# Fitting a helical minibinder to an SCP2 domain

The site poses a mixed chemical problem: hydrophobic side chains lie among arginines, acidic residues and exposed loop backbone, so a binder has to cover the nonpolar surface without leaving polar groups unsatisfied. The target is an SCP2 sterol-binding domain-containing protein from an Actinomycetes bacterium.

Target sequence: MLLERAQAVTPDSVEAFFEELASRGHEPLLRKATGSARFDVGDGKRTERWSVTIDKGDIRVSRKNAAADCVVRADKASFERAVVGDLNLMAAVLRGEVVVEGDPRLLVVIQRLFPRPSGRRPRRKSSGSARKPK

Starting binder, 84 residues: DVLEEYIDILLKSKSLEEYVKNQIELYKKYGLSPQRVRFLEVILEAIRSGDFSDEENKEILDQLYDKFKKKGDRAKKFIKILGQ

The predicted pose of the binder on its target:
């Protein structure tokens, strides 16, 4: 079942981010990583929790409130910007906007799941490849 | 006072490593969160070990500076809010 009820509306970009991670299943950038992270995303009234388990690049996502090696706490507005590439997660952590508890080395790995301001492709030698419209 | 020193560190730091090192010193100086000090110390070691590419370091530092680059002196006031 596609996200068809969203119909050009993205009512929850945080949910879309984690659903894409779950459907991706394997992330080569995390091939050497094993651990768990929980993202606690709050809007001042309630907290949504997303647990991400990484096993040598294999990603699982659940909504369980599980203990994790690394816990990332953010308000929803900030996290929405992070998942669309408008906010660098590490910069937000370093200025105290996003709080991280637990294993900081895992954060270094996990932050690569997030898109960067220049889009989602890793930077390589400028190949000059042009994106084709669809 | 702490916020003013936080802003001064942001303006003086020329690399991500320097920024993180200065942040650790700030937190220790004012007896702020020991948990965050331990966090920053691990991040500092990750930077020194090359776990962040030069491009990642620059991108992170640029986002830390973002409001200053666009607003000059008024950015100081907005960073007070961010440094809470």

All structures and outcomes here are computed predictions, and none comes from an experiment. Each variant is made from, and compared with, the baseline, meaning the best design so far.

## 1. L40→F + V42→T + K77→M

The L40→F + V42→T + K77→M variant is predicted to bind more strongly than the start and becomes the baseline. In binder helix 3, F40 rests on target L94, which leucine only grazes, and T42 reaches target R105 as well as P104. In helix 5, M77 meets target R95, where lysine has no stable contact. Fuller packing and less positive charge near arginine may both help.

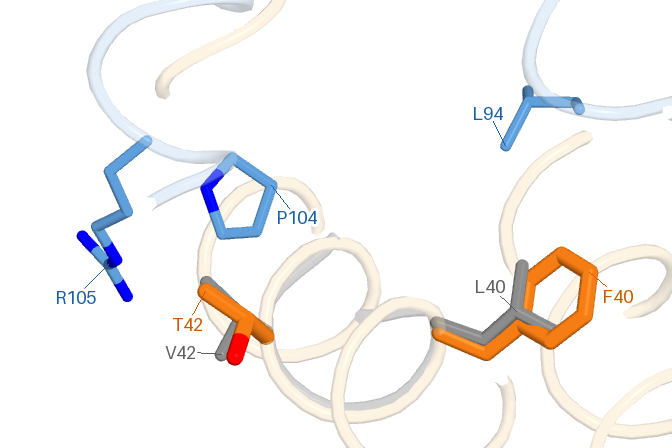
V42→T and L40→F beside target L94, P104 and R105, with old side chains gray, new ones orange and target residues blue. Each close-up shows one of several predicted models, with close polar atoms joined by dashes; the discussion ignores those that don't recur across predictions.

## 2. E56→K + E59→L

The predicted effect of E56→K + E59→L is a large reduction in binding. In the baseline, these helix 4 glutamates form salt bridges with target R112 and R116, respectively. The variant cannot be placed reliably, so lost charge pairing is only an inferred cause.

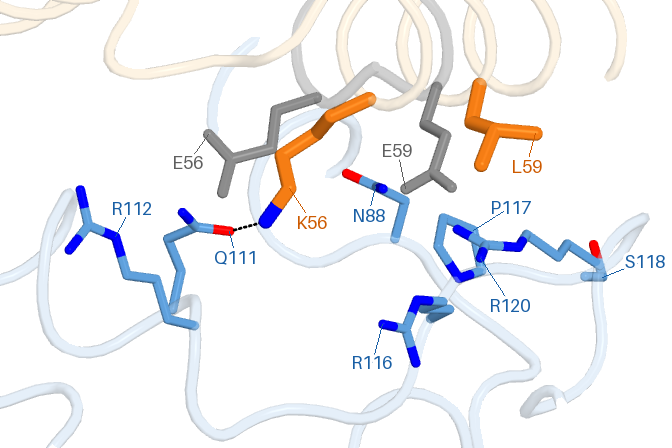
E59→L and E56→K with target Q111, R112, R116 and P117.

## 3. F39→L + Q63→Y + L64→W

With F39→L + Q63→Y + L64→W, the binder is expected to grip more loosely than the baseline. L39 keeps only target P104. In helix 4, Y63 gives up glutamine's hydrogen bonds to the backbone of target D86 and N88, while W64 retains target R95 but loses A91 and L94. The large rings may fit poorly here.

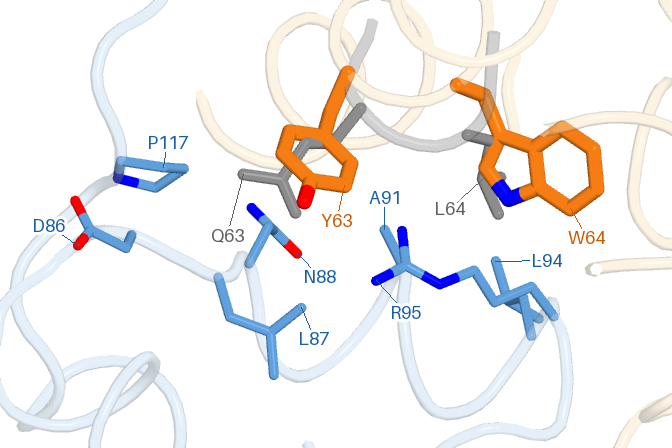
Q63→Y and L64→W with target D86, N88, A91, L94 and R95.

## 4. F39→L + K69→L

For F39→L + K69→L, the prediction is a gain of affinity, and both are carried forward. L39 holds target V93 and P104 but leaves L94, and binder I43 gains target M90. Position 69, in helix 4, makes no lasting contact either way. A smaller residue at 39 may let helix 3 settle, which would point to the aromatic replacements as the trouble in variant 3.

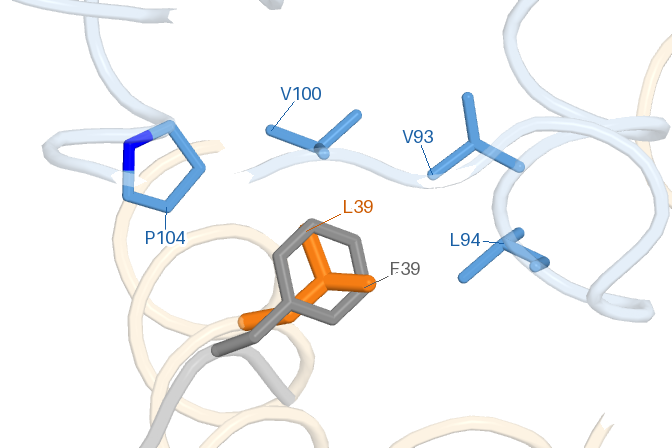
F39→L with target V93, L94, V100 and P104.

## 5. T42→Q + L64→F + M77→D

T42→Q + L64→F + M77→D greatly loosens the modelled grip. Q42 loses target R105, F64 loses target A91, and binder L39 slips off target V93. D77 lies against target R95 without forming a salt bridge, so its charge seems to offer little in return for the lost packing.

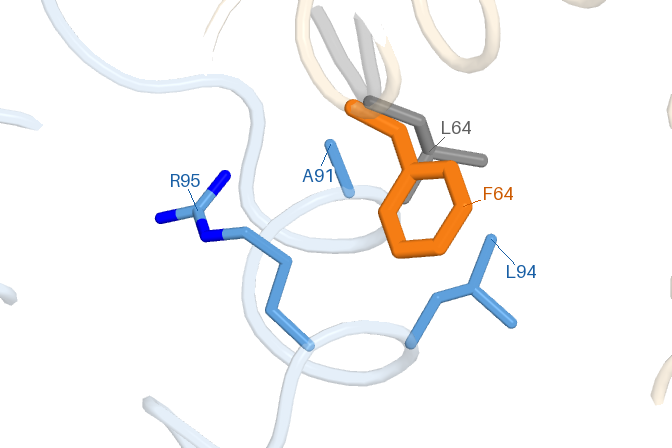
L64→F with target A91, L94 and R95.

## 6. Q35→M + A46→V + L69→Y

Should Q35→M + A46→V + L69→Y be made, predicted recognition stays about the same, so the baseline stands. In helix 3, M35 firms up a marginal contact with target E101, and V46 touches target V108 as alanine does. Y69 stays unengaged.

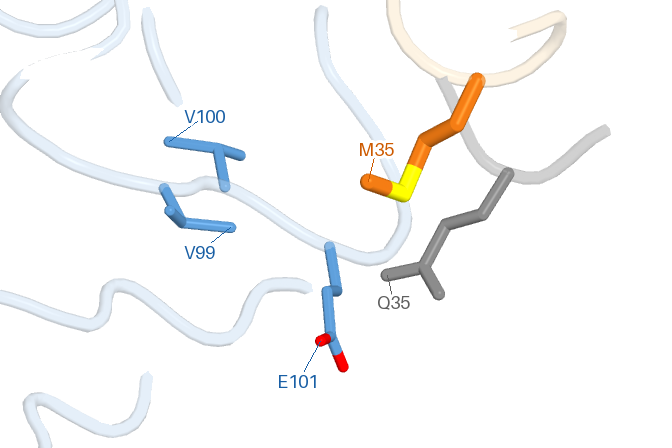
Q35→M with target V99, V100 and E101.

## 7. A46→V + L64→F + Q84→H

The A46→V + L64→F + Q84→H variant is predicted to bind far less strongly and has no dependable pose. In the baseline, terminal Q84 hydrogen-bonds to the backbone of target G96 and leans on V99. V46 is tolerated in variant 6, so suspicion falls on H84 and on F64, which also appears in variant 5.

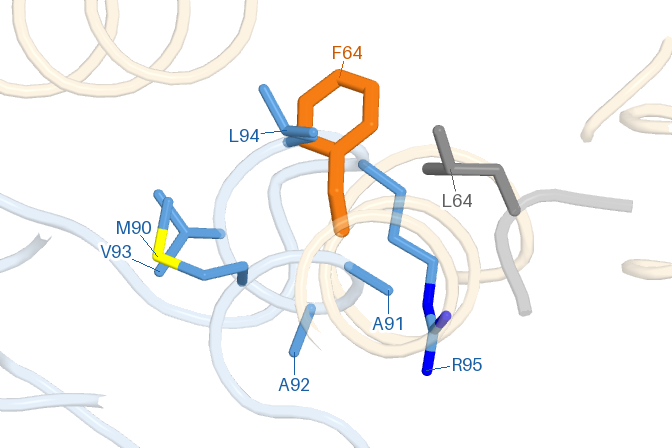
L64→F, laid onto the earlier design's pose, with target A91, L94 and R95.

## 8. L39→W + E59→Y + L64→M

The computed effect of L39→W + E59→Y + L64→M is a large reduction in binding. W39 spreads onto target L94 and V100, but binder R36 and Q63 lose hydrogen bonds to the backbone of target V93 and D86. Y59 forfeits the salt bridge to target R116, and M64 leaves target R95. Extra packing apparently cannot offset these losses.

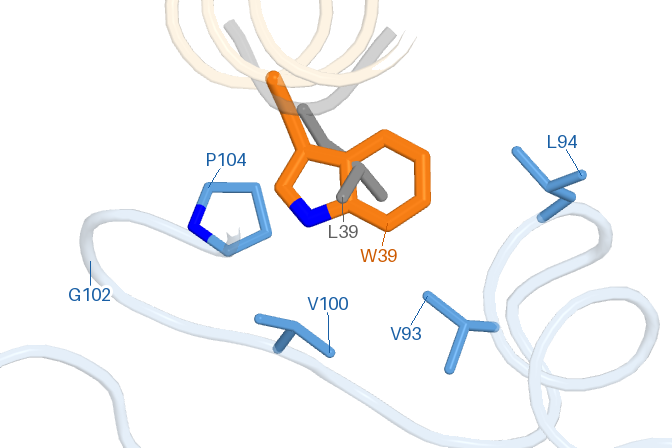
L39→W with target V93, L94, V100 and P104.

## 9. Q35→K + F40→L

Once Q35→K + F40→L is made, the expected grip is about as tight as before, and neither is kept. K35 only brushes target E101, and L40 nearly loses target L94. This suggests that F40 alone does not account for the gain in variant 1.

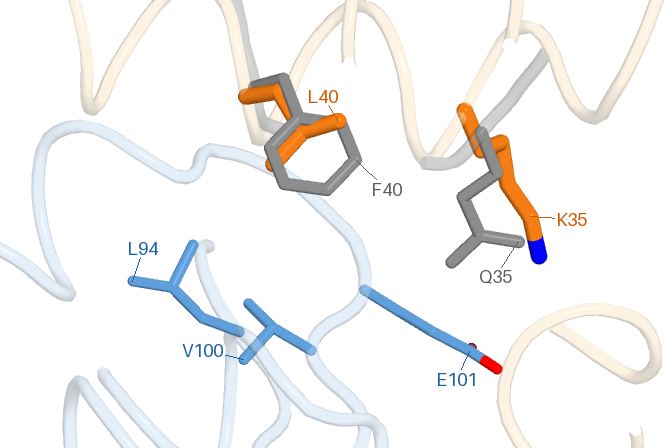
Q35→K and F40→L with target L94, V100 and E101.

## 10. L39→K + M77→E

For L39→K + M77→E, the prediction is a loss of affinity. K39 trades packing against target V93 and P104 for a hydrogen bond to the V100 backbone. E77 disengages from target R95 despite their opposite charges. Both positions seem better served by nonpolar side chains.

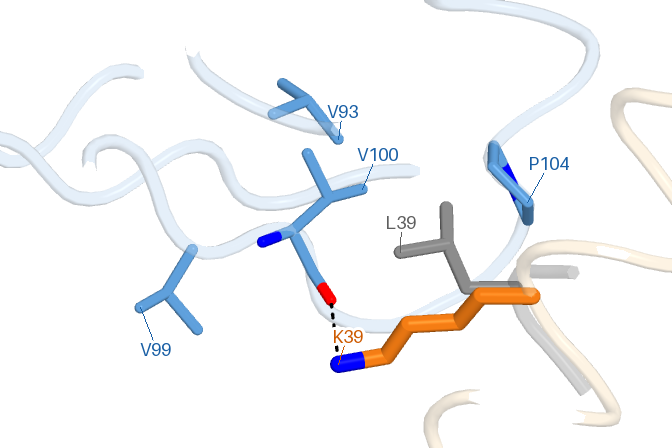
L39→K with target V93, V100 and P104.

## 11. I60→H + Q63→M

I60→H + Q63→M loosens the predicted grip. In helix 4, H60 gains a hydrogen bond to target N88 but loses A91. M63 lacks the amide that bonds to the backbone of target D86 and N88. Reversing this nonpolar and polar pair probably mismatches the surface.

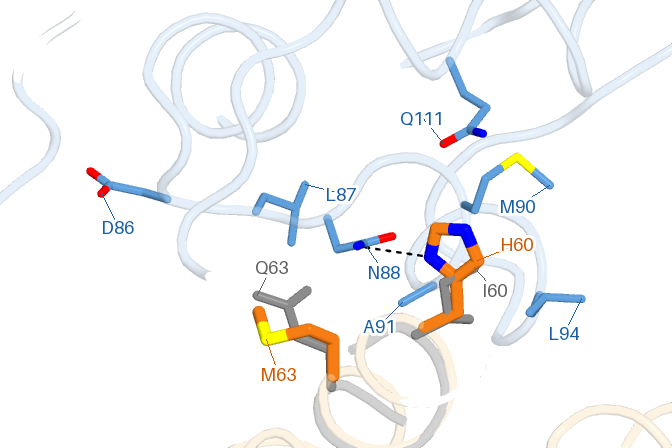
Q63→M and I60→H with target D86, N88, M90 and A91.

## 12. L39→R + L64→V + F68→Y

With L39→R + L64→V + F68→Y, recognition is expected to deteriorate. R39 leaves target V93 and bonds to the V100 backbone, V64 keeps leucine's partners, and Y68 in helix 4 bonds to target R81. However, binder R36 loses its hydrogen bonds to target V93 and L94, as does Q63 to target D86, which may outweigh the additions.

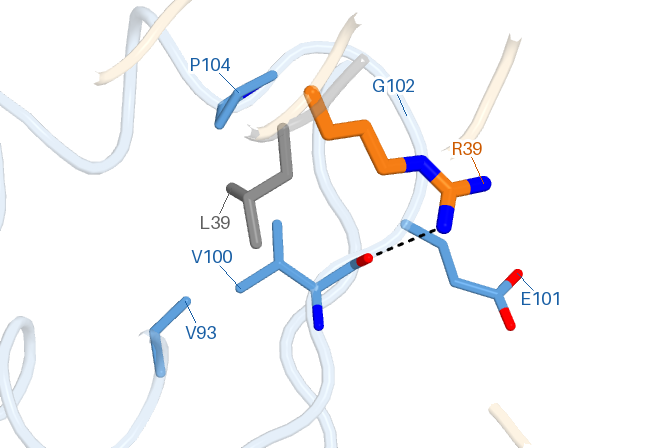
L39→R with target V93, V100, E101 and P104.

## 13. Q35→N + D62→R + L64→I

The Q35→N + D62→R + L64→I variant is predicted to bind more strongly and becomes the baseline. N35 and R62 have no consistent target partner. I64 keeps target L94 and R95, while target A91 now meets binder Q63 and target N88 meets binder I60. Some polar links disappear, including binder E56's salt bridge to target R112, so the contacts do not clearly explain the gain.

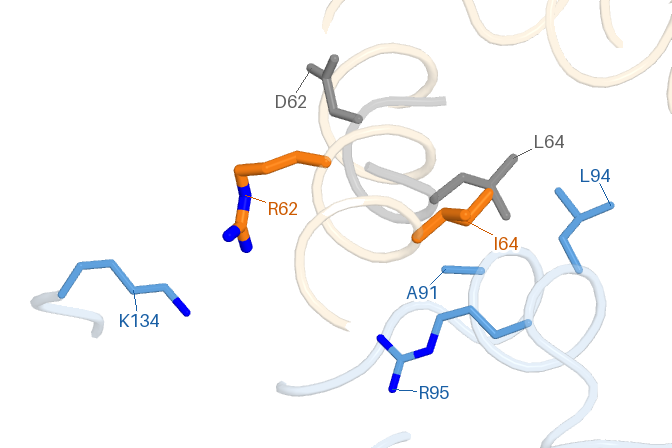
L64→I and D62→R with target A91, L94, R95 and K134.

## 14. R36→M + D51→E

The modelled effect of R36→M + D51→E on binding is neutral, and the baseline stays. Loop residue D51 hardly reaches the target, whereas the longer E51 lies on target V108, hydrogen-bonds to Q111 and pairs with R112. M36 loses arginine's bond to the target L94 backbone. The two effects may cancel.

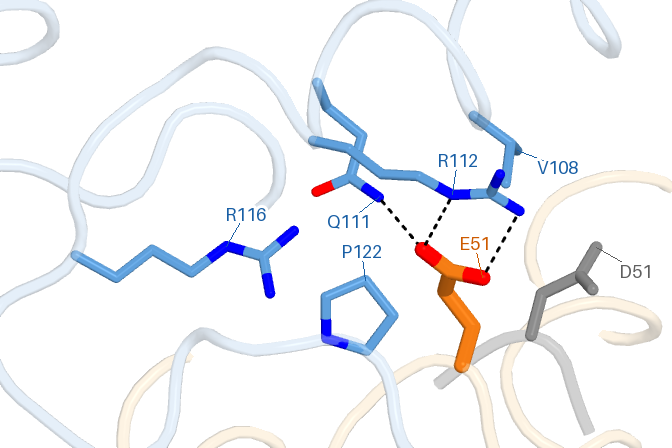
D51→E with target V108, Q111, R112 and R116.

## 15. Y19→Q + T42→I + A46→G

After Y19→Q + T42→I + A46→G, the binder is expected to grip far more loosely, and no reliable pose emerges. In the baseline, Y19 in helix 2 skims target L94, T42 meets target P104 and R105, and A46 meets target V108. Glycine removes that methyl contact and may destabilize helix 3, but the cause is not isolated.

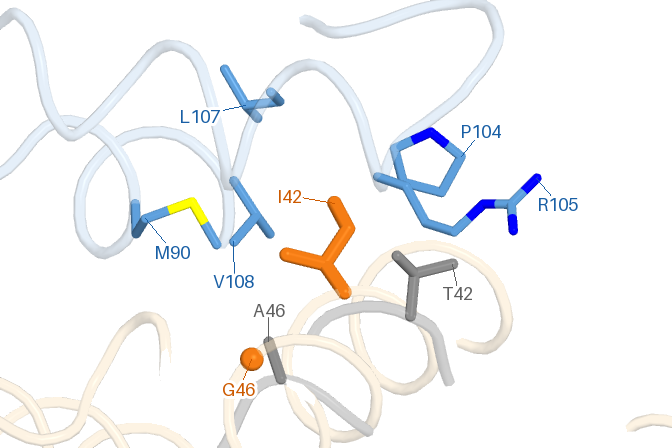
T42→I and A46→G with target P104, R105 and V108.

## 16. I43→V + D51→E

For I43→V + D51→E, the prediction is a gain of affinity, and both join the baseline. V43 in helix 3 keeps target L94 but releases M90. E51 again engages target V108, Q111 and R112, now adding a salt bridge and a backbone hydrogen bond with R116. Keeping binder R36 may let this benefit show, though V43 could also contribute.

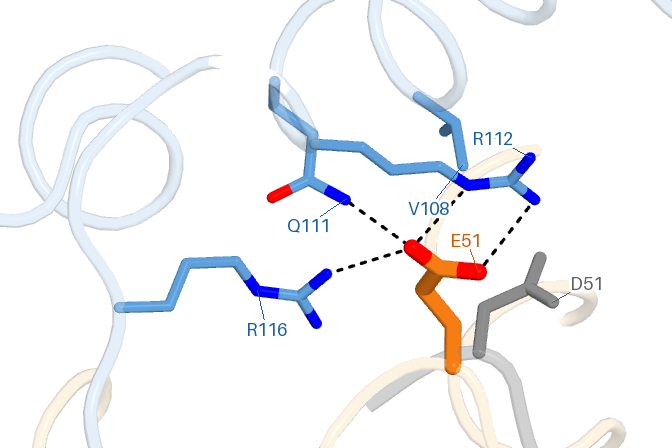
D51→E with target V108, Q111, R112 and R116.

## 17. L3→V + L32→G + K67→E

L3→V + L32→G + K67→E loosens the computed grip. Binder positions 3 (helix 1) and 32 (a loop) make no steady contact. In helix 4, K67 pairs with target E97; E67 pairs with target R81 instead but sits near the like-charged E97. The pose shifts and binder E51 loses its Q111 bond and R116 salt bridge, perhaps because of that repulsion.

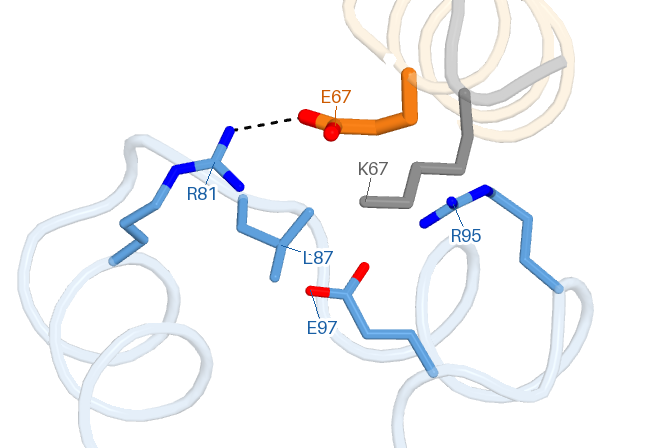
K67→E with target R81, R95 and E97.

## 18. G50→D + S53→Q + K80→W

Should G50→D + S53→Q + K80→W be made, predicted recognition deteriorates sharply. In helix 5, W80 rests on target G96 but loses lysine's bond to the E97 backbone. D50 and Q53 find no partner, yet neighbouring E51 loses target V108, Q111 and the R116 salt bridge, suggesting a disturbed loop.

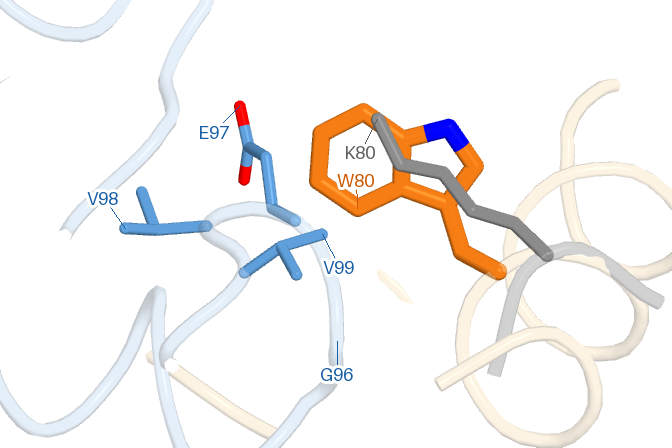
K80→W with target G96, E97 and V99.

## The resulting design

Variant 16 is the best overall, predicted to bind far better than the start. It carries Q35→N + F39→L + L40→F + V42→T + I43→V + D51→E + D62→R + L64→I + K69→L + K77→M.

Final sequence: DVLEEYIDILLKSKSLEEYVKNQIELYKKYGLSPNRVRLFETVLEAIRSGEFSDEENKEILRQIYDKFLKKGDRAKMFIKILGQ

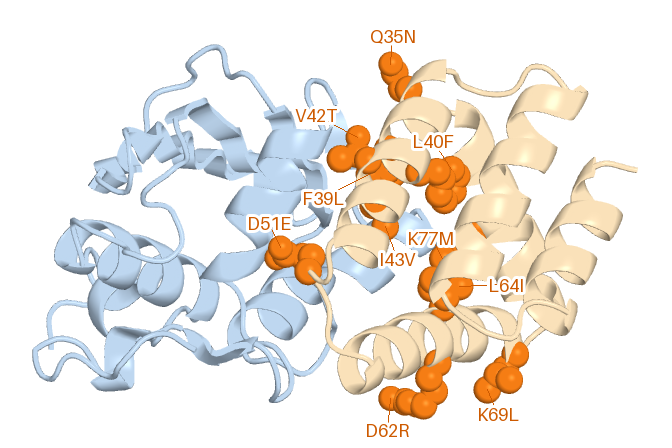
The final complex, with the target pale blue, the binder pale orange and side chains that differ from the start as orange spheres.

## What this target wants

Because replacements come in groups, preferences at single positions remain inferences. The predictions favor moderate nonpolar side chains over the target's M90 to R95 stretch: leucine at binder position 39, isoleucine at 60 and 64, and methionine at 77. Binder T42 and A46 cover target P104, R105 and V108.

Around this core, they favor acids at binder positions 51, 56 and 59, near target R112 and R116, and lysine at 67 opposite target E97. Binder R36, Q63, K80 and Q84 supply hydrogen bonds to the target's backbone.

They disfavor aromatics at binder position 64, tryptophan or positive charge at 39, acids at 67 or 77, and, more tentatively, glycine at 46 and changes flanking E51.